The binder, a nanobody, covered a surface of helices and adjoining loops on a peptidoglycan binding-like domain-containing protein from Streptomycetaceae. The site took in the end of a helix near the middle of the chain and the end of another near the C-terminus.

Target sequence: MTKQPPATVTTTRVAPPENPVPRGPANSCNYTSSRPTIRRGSSGAAVQQAQCYLNLSMTGVSMPEDGDFGPVTEAATRRFQRCAGITVDGLIGPQTWSYLIYWADSSTYLC

Starting nanobody: QVQLQESGGGLVQPGGSLRLSCAASGTGASINSMGWYRQAPGKERELVASISGSGRLRYAESVEGRFTISRDNVKNTLYLQMNSLKPEDTAMYYCRDKRTKSWGQGTQVTVSS

All structures and binding outcomes described here were computed rather than measured. Residues are numbered sequentially along each chain, without an antibody numbering scheme.

In the starting model, the binder's CDR2 lay against target D105, S107 and T108, while its CDR3 reached target C52, L56, E65, Y109 and nearby backbone. In each round, a script made substitutions in the best design so far, called the reference.

## Round 1: I31→V

Relative to the starting design, I31→V strengthened the predicted association with the target. Neither side chain made steady target contact from this CDR1 position. Binder R99 gained a hydrogen bond to target Y31, so the benefit may have been indirect. The variant became the reference.

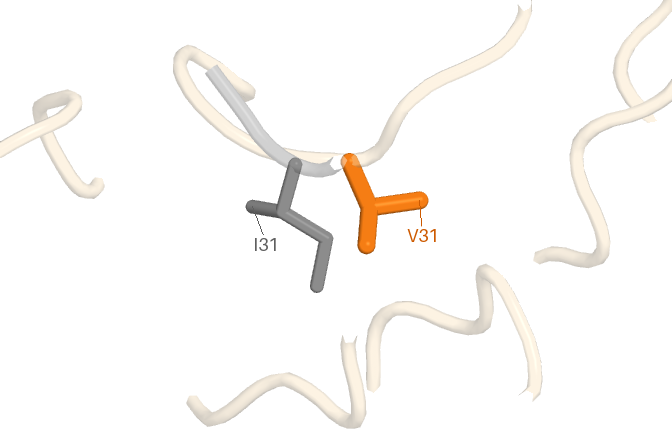
I31→V, with the old side chain gray and the new one orange; target residues, blue in other close-ups, are too distant to be drawn. Only one of the repeated predictions is pictured each time, with dashes for its possible hydrogen bonds; the discussion ignores those that don't recur across predictions.

## Round 2: R96→H

R96→H was predicted to leave the binder holding the target about as tightly, and was not kept. In CDR3, arginine had hydrogen-bonded to target T59, whereas histidine bonded to target Y109 in a shifted pose. One polar contact apparently compensated for the other.

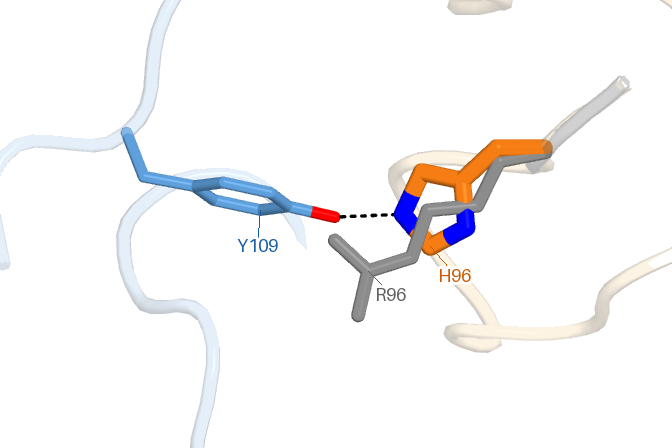
R96→H beside target Y109, with the old binder laid onto the new pose.

## Round 3: N32→H

With N32→H, predicted affinity worsened sharply, and the reference stood. The CDR1 asparagine had hydrogen-bonded to and rested against target S28; histidine lay against target N27 instead. The pose shifted and, although some new contacts formed, binder S52, R96 and R99 lost hydrogen bonds to target D105, T59 and S28, respectively. The bulkier ring may have displaced the binder.

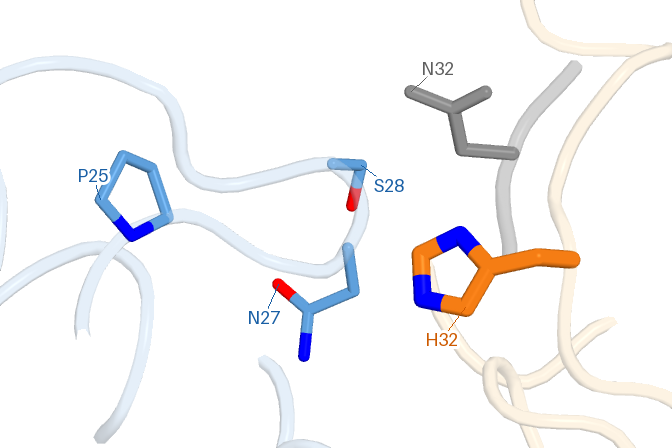
N32→H with target P25, N27 and S28.

## Round 4: R99→L

The binder carrying R99→L fell far short of the reference in modelled binding and was set aside. This CDR3 arginine had formed a salt bridge with target E65, hydrogen-bonded to target Y31 and the S28 backbone, and leaned on target C52 and L56. With leucine, the binder could not be placed reliably, suggesting that in this background it depended on those polar contacts.

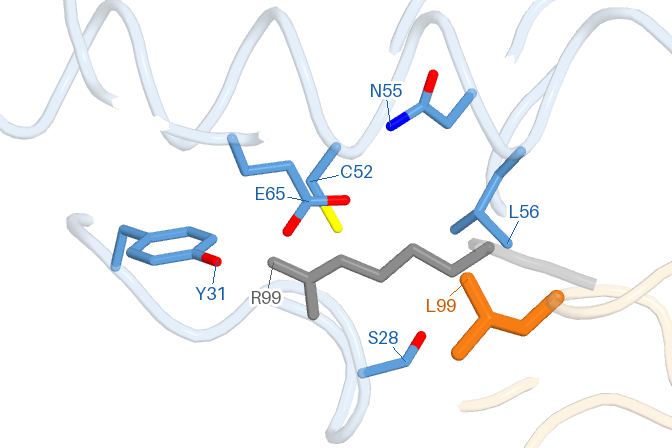
R99→L with target S28, Y31, C52, N55, L56 and E65.

## Round 5: T100→Q

The T100→Q variant's affinity was estimated to be far lower than that of the reference, so threonine stayed. This CDR3 residue had only grazed target S62, yet no dependable pose emerged with glutamine. The contacts did not explain the loss, though a longer side chain may have disturbed the loop.

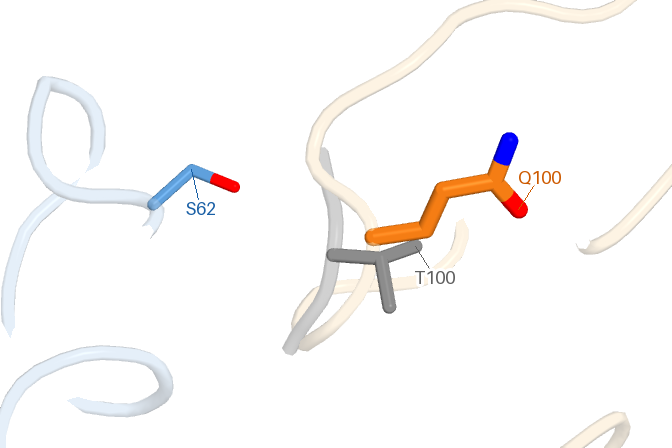
T100→Q near target S62, with the variant laid onto the earlier pose.

## Round 6: K98→L

On substitution of K98→L, predicted binding suffered severely, and lysine was retained. From CDR3, it had hydrogen-bonded to the backbone of target L56, W103, S106 and T108 while lying against L56 and Y109. The variant had no credible pose. Lysine's ammonium group suits the carbonyl oxygens left exposed at helix ends, and leucine presumably failed because its side chain cannot bond to them.

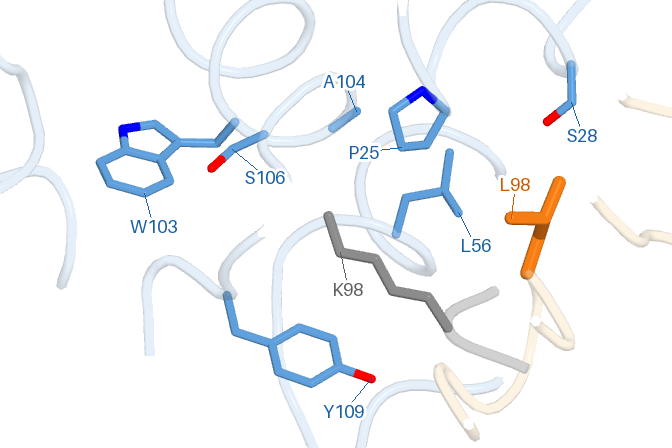
K98→L amid target residues including L56, W103, S106 and Y109.

## Round 7: G53→N/R56→H/K101→L

Relative to the reference, G53→N/R56→H/K101→L greatly weakened the computed association and was discarded. In CDR2, the G53 backbone and an R56 salt bridge had held target D105. In CDR3, K101 had bonded to the backbone of target N55, M58 and V61. The variant could not be positioned with confidence. Loss of the charged side chains was a plausible cause, but no single substitution could be blamed.

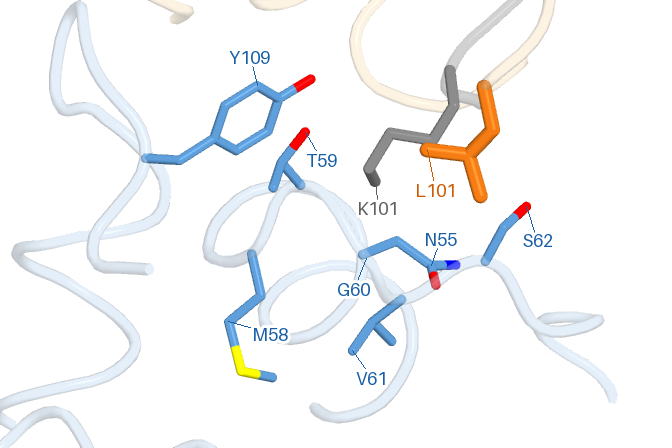
K101→L with target residues including N55, M58, V61 and Y109, the variant laid onto the earlier pose.

## Round 8: S33→P/S50→F/R99→L

S33→P/S50→F/R99→L was predicted to leave the binder holding the target more tightly, and all three were carried forward. In CDR1, proline settled against target L56, which serine had scarcely reached. In CDR2, phenylalanine traded a hydrogen bond to the target S107 backbone for packing against S106 and S107. Binder L99 gave up arginine's polar contacts and covered target C52, N55 and L56.

The pose shifted: binder R96 moved from target T59 to Y109, and binder S52 and R58 lost contacts with the target D105 backbone and T108, respectively. Nonpolar packing seemed to outweigh these losses. Since R99→L alone had been very damaging, its effect evidently depended on the accompanying substitutions.

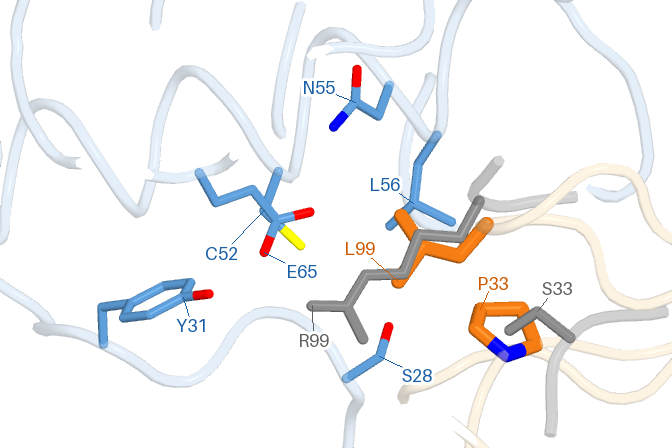
R99→L and S33→P with target S28, Y31, C52, N55, L56 and E65.

## Round 9: P33→Q/S54→N/L99→F

With P33→Q/S54→N/L99→F, predicted affinity worsened greatly, and none was kept. In a shifted pose, binder Q33 added a hydrogen bond to the target A104 backbone. However, binder N54 lost serine's bonds to target D105, F99 packed against only target L56, and binder K98 lost its bond to the L56 backbone. The larger side chains may together have prevented close seating.

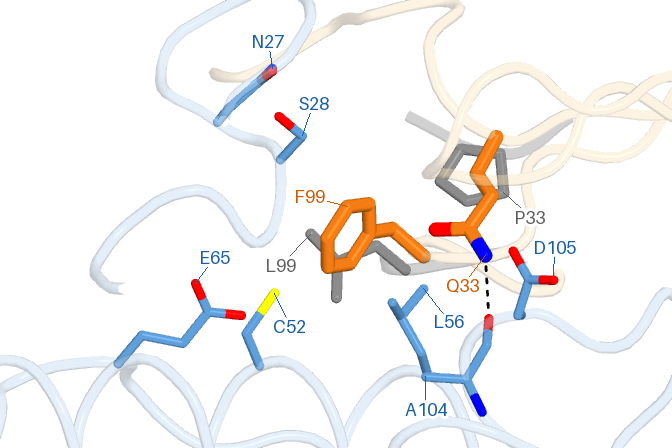
L99→F and P33→Q with target residues including C52, L56, A104 and D105.

## Round 10: T100→S

The binder carrying T100→S roughly matched the reference in modelled binding and did not replace it. Neither residue touched the target consistently. Set beside the glutamine result, this suggested that the position accommodated a small hydroxyl side chain more readily than a long amide.

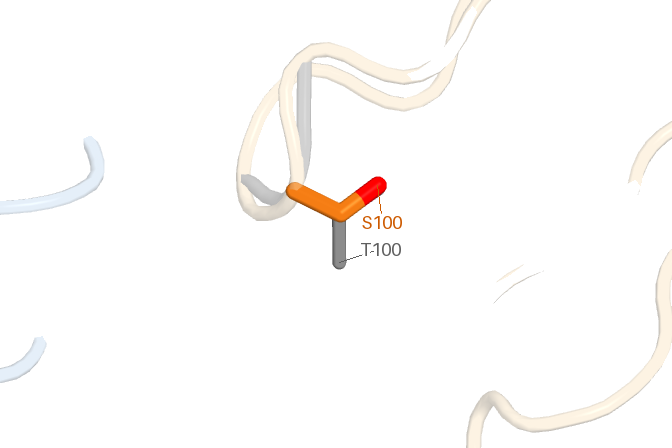
T100→S, with the old binder laid onto the new pose and no target residue near enough to draw.

## Round 11: N32→D

The N32→D variant's affinity was estimated to be close to that of the reference, which stood. Asparagine by now only brushed target S28, and aspartate, in a shifted pose, only brushed target P25 and N27. A negative charge of similar size seemed tolerable at this edge of the interface.

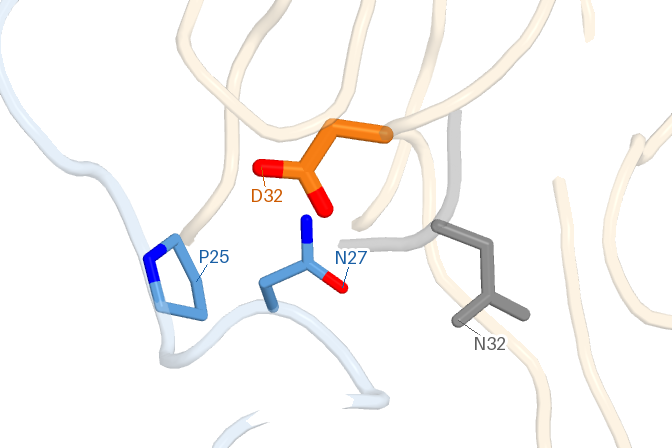
N32→D near target P25 and N27, with the old binder laid onto the new pose.

## Round 12: R58→Q/R96→Q/K98→Y

Under R58→Q/R96→Q/K98→Y, predicted binding suffered heavily, and the set was dropped. Binder R58 had made glancing contact with target S107, and R96 had rested on target Y109. No trustworthy pose remained. Losing the hydrogen bonds of binder K98 was the likeliest cause given round 6, although this variant did not isolate it.

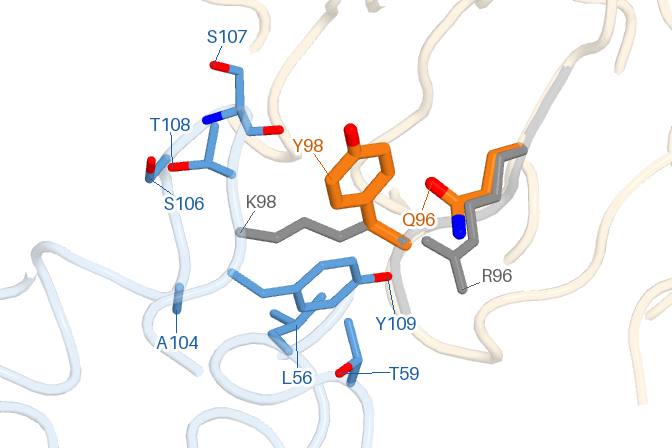
K98→Y and R96→Q with target residues including L56, T59 and Y109, the variant laid onto the earlier pose.

## Round 13: V31→I/F50→I/S54→T

Relative to the reference, V31→I/F50→I/S54→T greatly weakened the predicted association and was rejected. Binder V31 had packed against target P25, F50 had covered target S106 and S107, and S54 had bonded to target D105. The variant's placement was uncertain. Branching close to the backbone may have suited CDR2 poorly, but the three effects could not be separated.

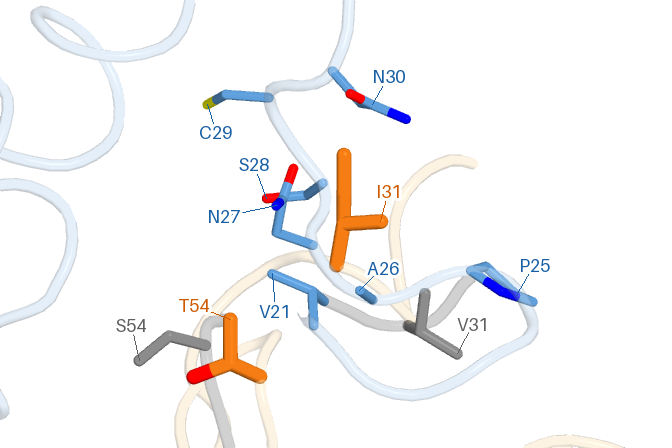
S54→T and V31→I with target V21 and P25 through N30, the variant laid onto the earlier pose.

## Round 14: F50→S

The reversion F50→S was predicted to leave the binder holding the target far less tightly, so phenylalanine stayed. Without the ring against target S106 and S107, no reliable pose was found. Serine had sufficed alongside binder S33 and R99, so the design carrying P33 and L99 apparently relied on this broad aromatic contact.

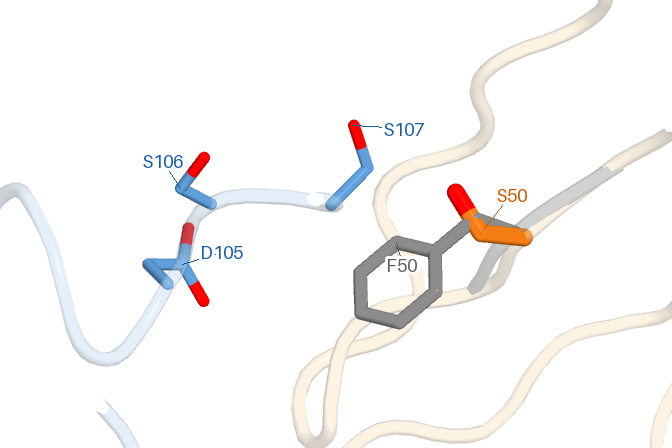
F50→S with target D105, S106 and S107, the variant laid onto the earlier pose.

## Round 15: K101→T

With K101→T, predicted affinity worsened steeply, and the reference was unchanged. Lysine had stretched along target T59 and Y109 to bond with the backbone of N55, M58 and V61. The variant lacked a convincing pose. Threonine, short and uncharged, probably could neither reach those backbone groups nor replace the ammonium group between them.

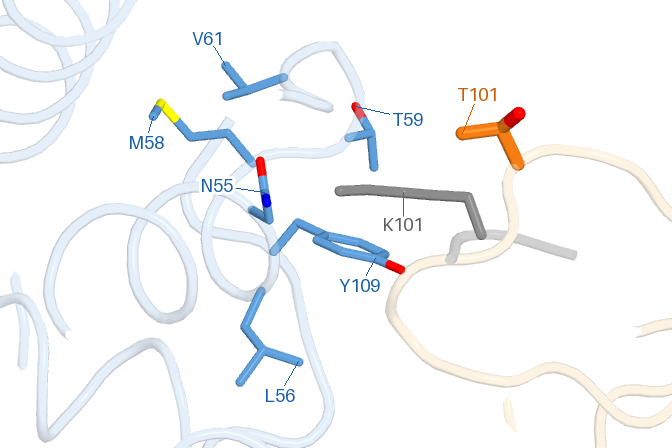
K101→T with target N55, L56, M58, T59, V61 and Y109, the variant laid onto the earlier pose.

## Round 16: P33→L/G53→A/R56→H

The binder carrying P33→L/G53→A/R56→H greatly underperformed the reference in modelled binding and was not kept. Leucine still met target L56, and alanine preserved the backbone bond to target D105, but histidine lost arginine's salt bridge to that aspartate. As the pose shifted, binder R96 left target Y109, and binder K98 exchanged its bond to the target L56 backbone for one to A104. The lost salt bridge may have contributed, though R56→H was never tested alone.

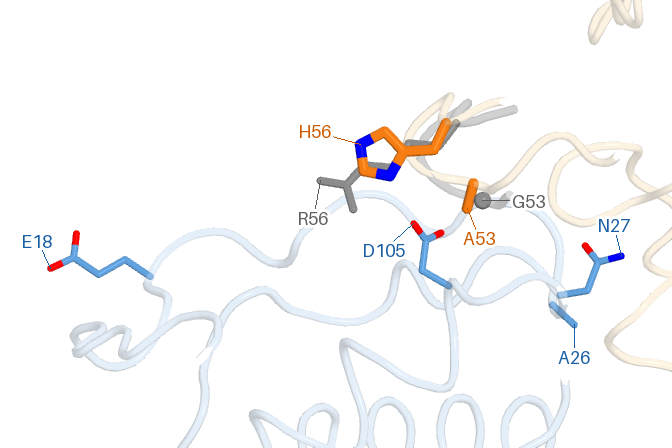
G53→A and R56→H with target E18, A26, N27 and D105.

## Round 17: G53→K

The G53→K variant's affinity was estimated to be lower than that of the reference, and glycine was retained. Lysine kept the backbone bond to target D105, added packing against target C29 and Y53, and hydrogen-bonded to target N30. These gains did not account for the decline; the shift in pose or the loss of glycine's flexibility may have cost more.

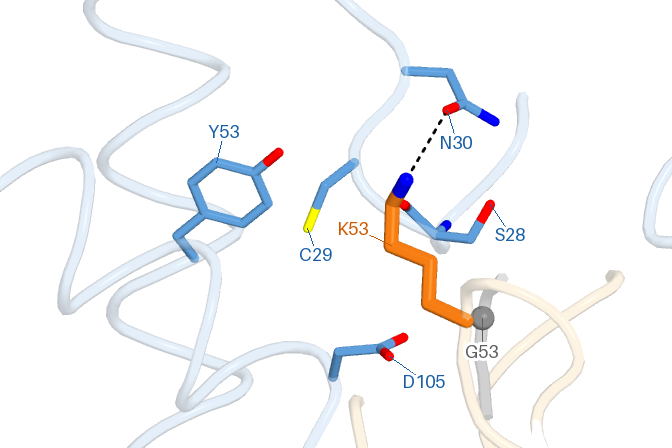
G53→K with target S28, C29, N30, Y53 and D105, the old binder laid onto the new pose.

## Round 18: P33→N

On substitution of P33→N, predicted binding improved, and the variant became the reference. Asparagine rested against target L56 as proline had. The pose shifted, and binder K98 gained a hydrogen bond to the target A104 backbone while keeping its others. That may have helped, but the A104 bond had also appeared in much poorer variants and could not alone explain the gain.

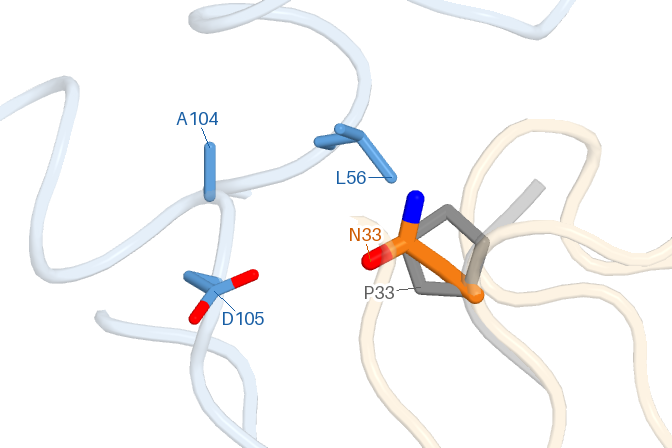
P33→N with target L56, A104 and D105, the old binder laid onto the new pose.

## Round 19: K98→V

Relative to the reference, K98→V drastically weakened the predicted association and was discarded. Lysine had bonded to the backbone of target L56, W103, A104, S106 and T108, and with valine the binder had no well-defined placement. As with leucine, a nonpolar side chain presumably left those backbone groups without a partner.

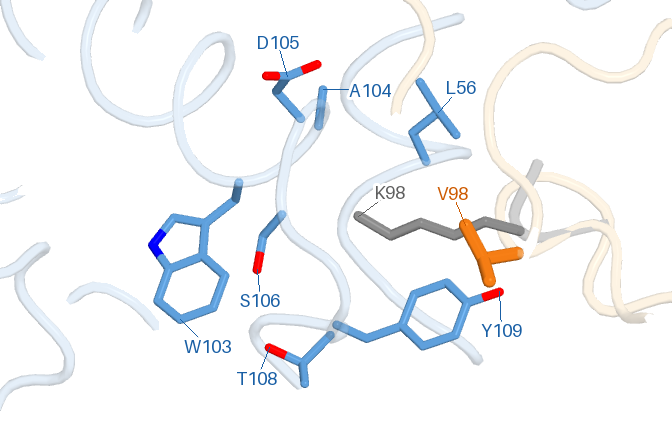
K98→V with target residues including L56, W103, A104, S106 and T108, the variant laid onto the earlier pose.

## The final design and the target's preferences

The best design came from round 18 and differed from the start by I31→V/S33→N/S50→F/R99→L. Its predicted binding was far better than that of the starting nanobody, and its interface was modelled with confidence.

Final nanobody: QVQLQESGGGLVQPGGSLRLSCAASGTGASVNNMGWYRQAPGKERELVAFISGSGRLRYAESVEGRFTISRDNVKNTLYLQMNSLKPEDTAMYYCRDKLTKSWGQGTQVTVSS

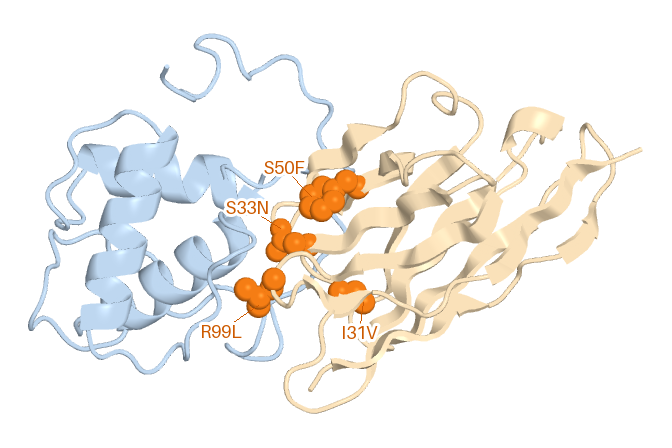
The final complex, with the target pale blue, the binder pale orange and side chains that differ from the start as orange spheres.

Above all, the predictions favored lysines at binder positions 98 and 101, where long, positively charged side chains could lie against target Y109 and reach backbone at the helix ends. In CDR2 they favored keeping S52, G53 and S54, small residues that hydrogen-bonded to target D105. Binder R56 also seemed worth preserving, although it was changed only in combinations.

Around these polar anchors, the predictions favored phenylalanine at binder position 50 against target S106 and S107, and asparagine at position 33 against target L56. Leucine at binder position 99 suited target C52, N55 and L56, but only in designs that also carried F50. Valine was preferred to isoleucine at binder position 31.

The predictions disfavored replacing either lysine, or removing F50 from a design with L99. They also went against the larger side chains tried at binder positions 32, 53 and 100, even where these added contacts, whereas the substitutions N32→D, R96→H and T100→S made little difference.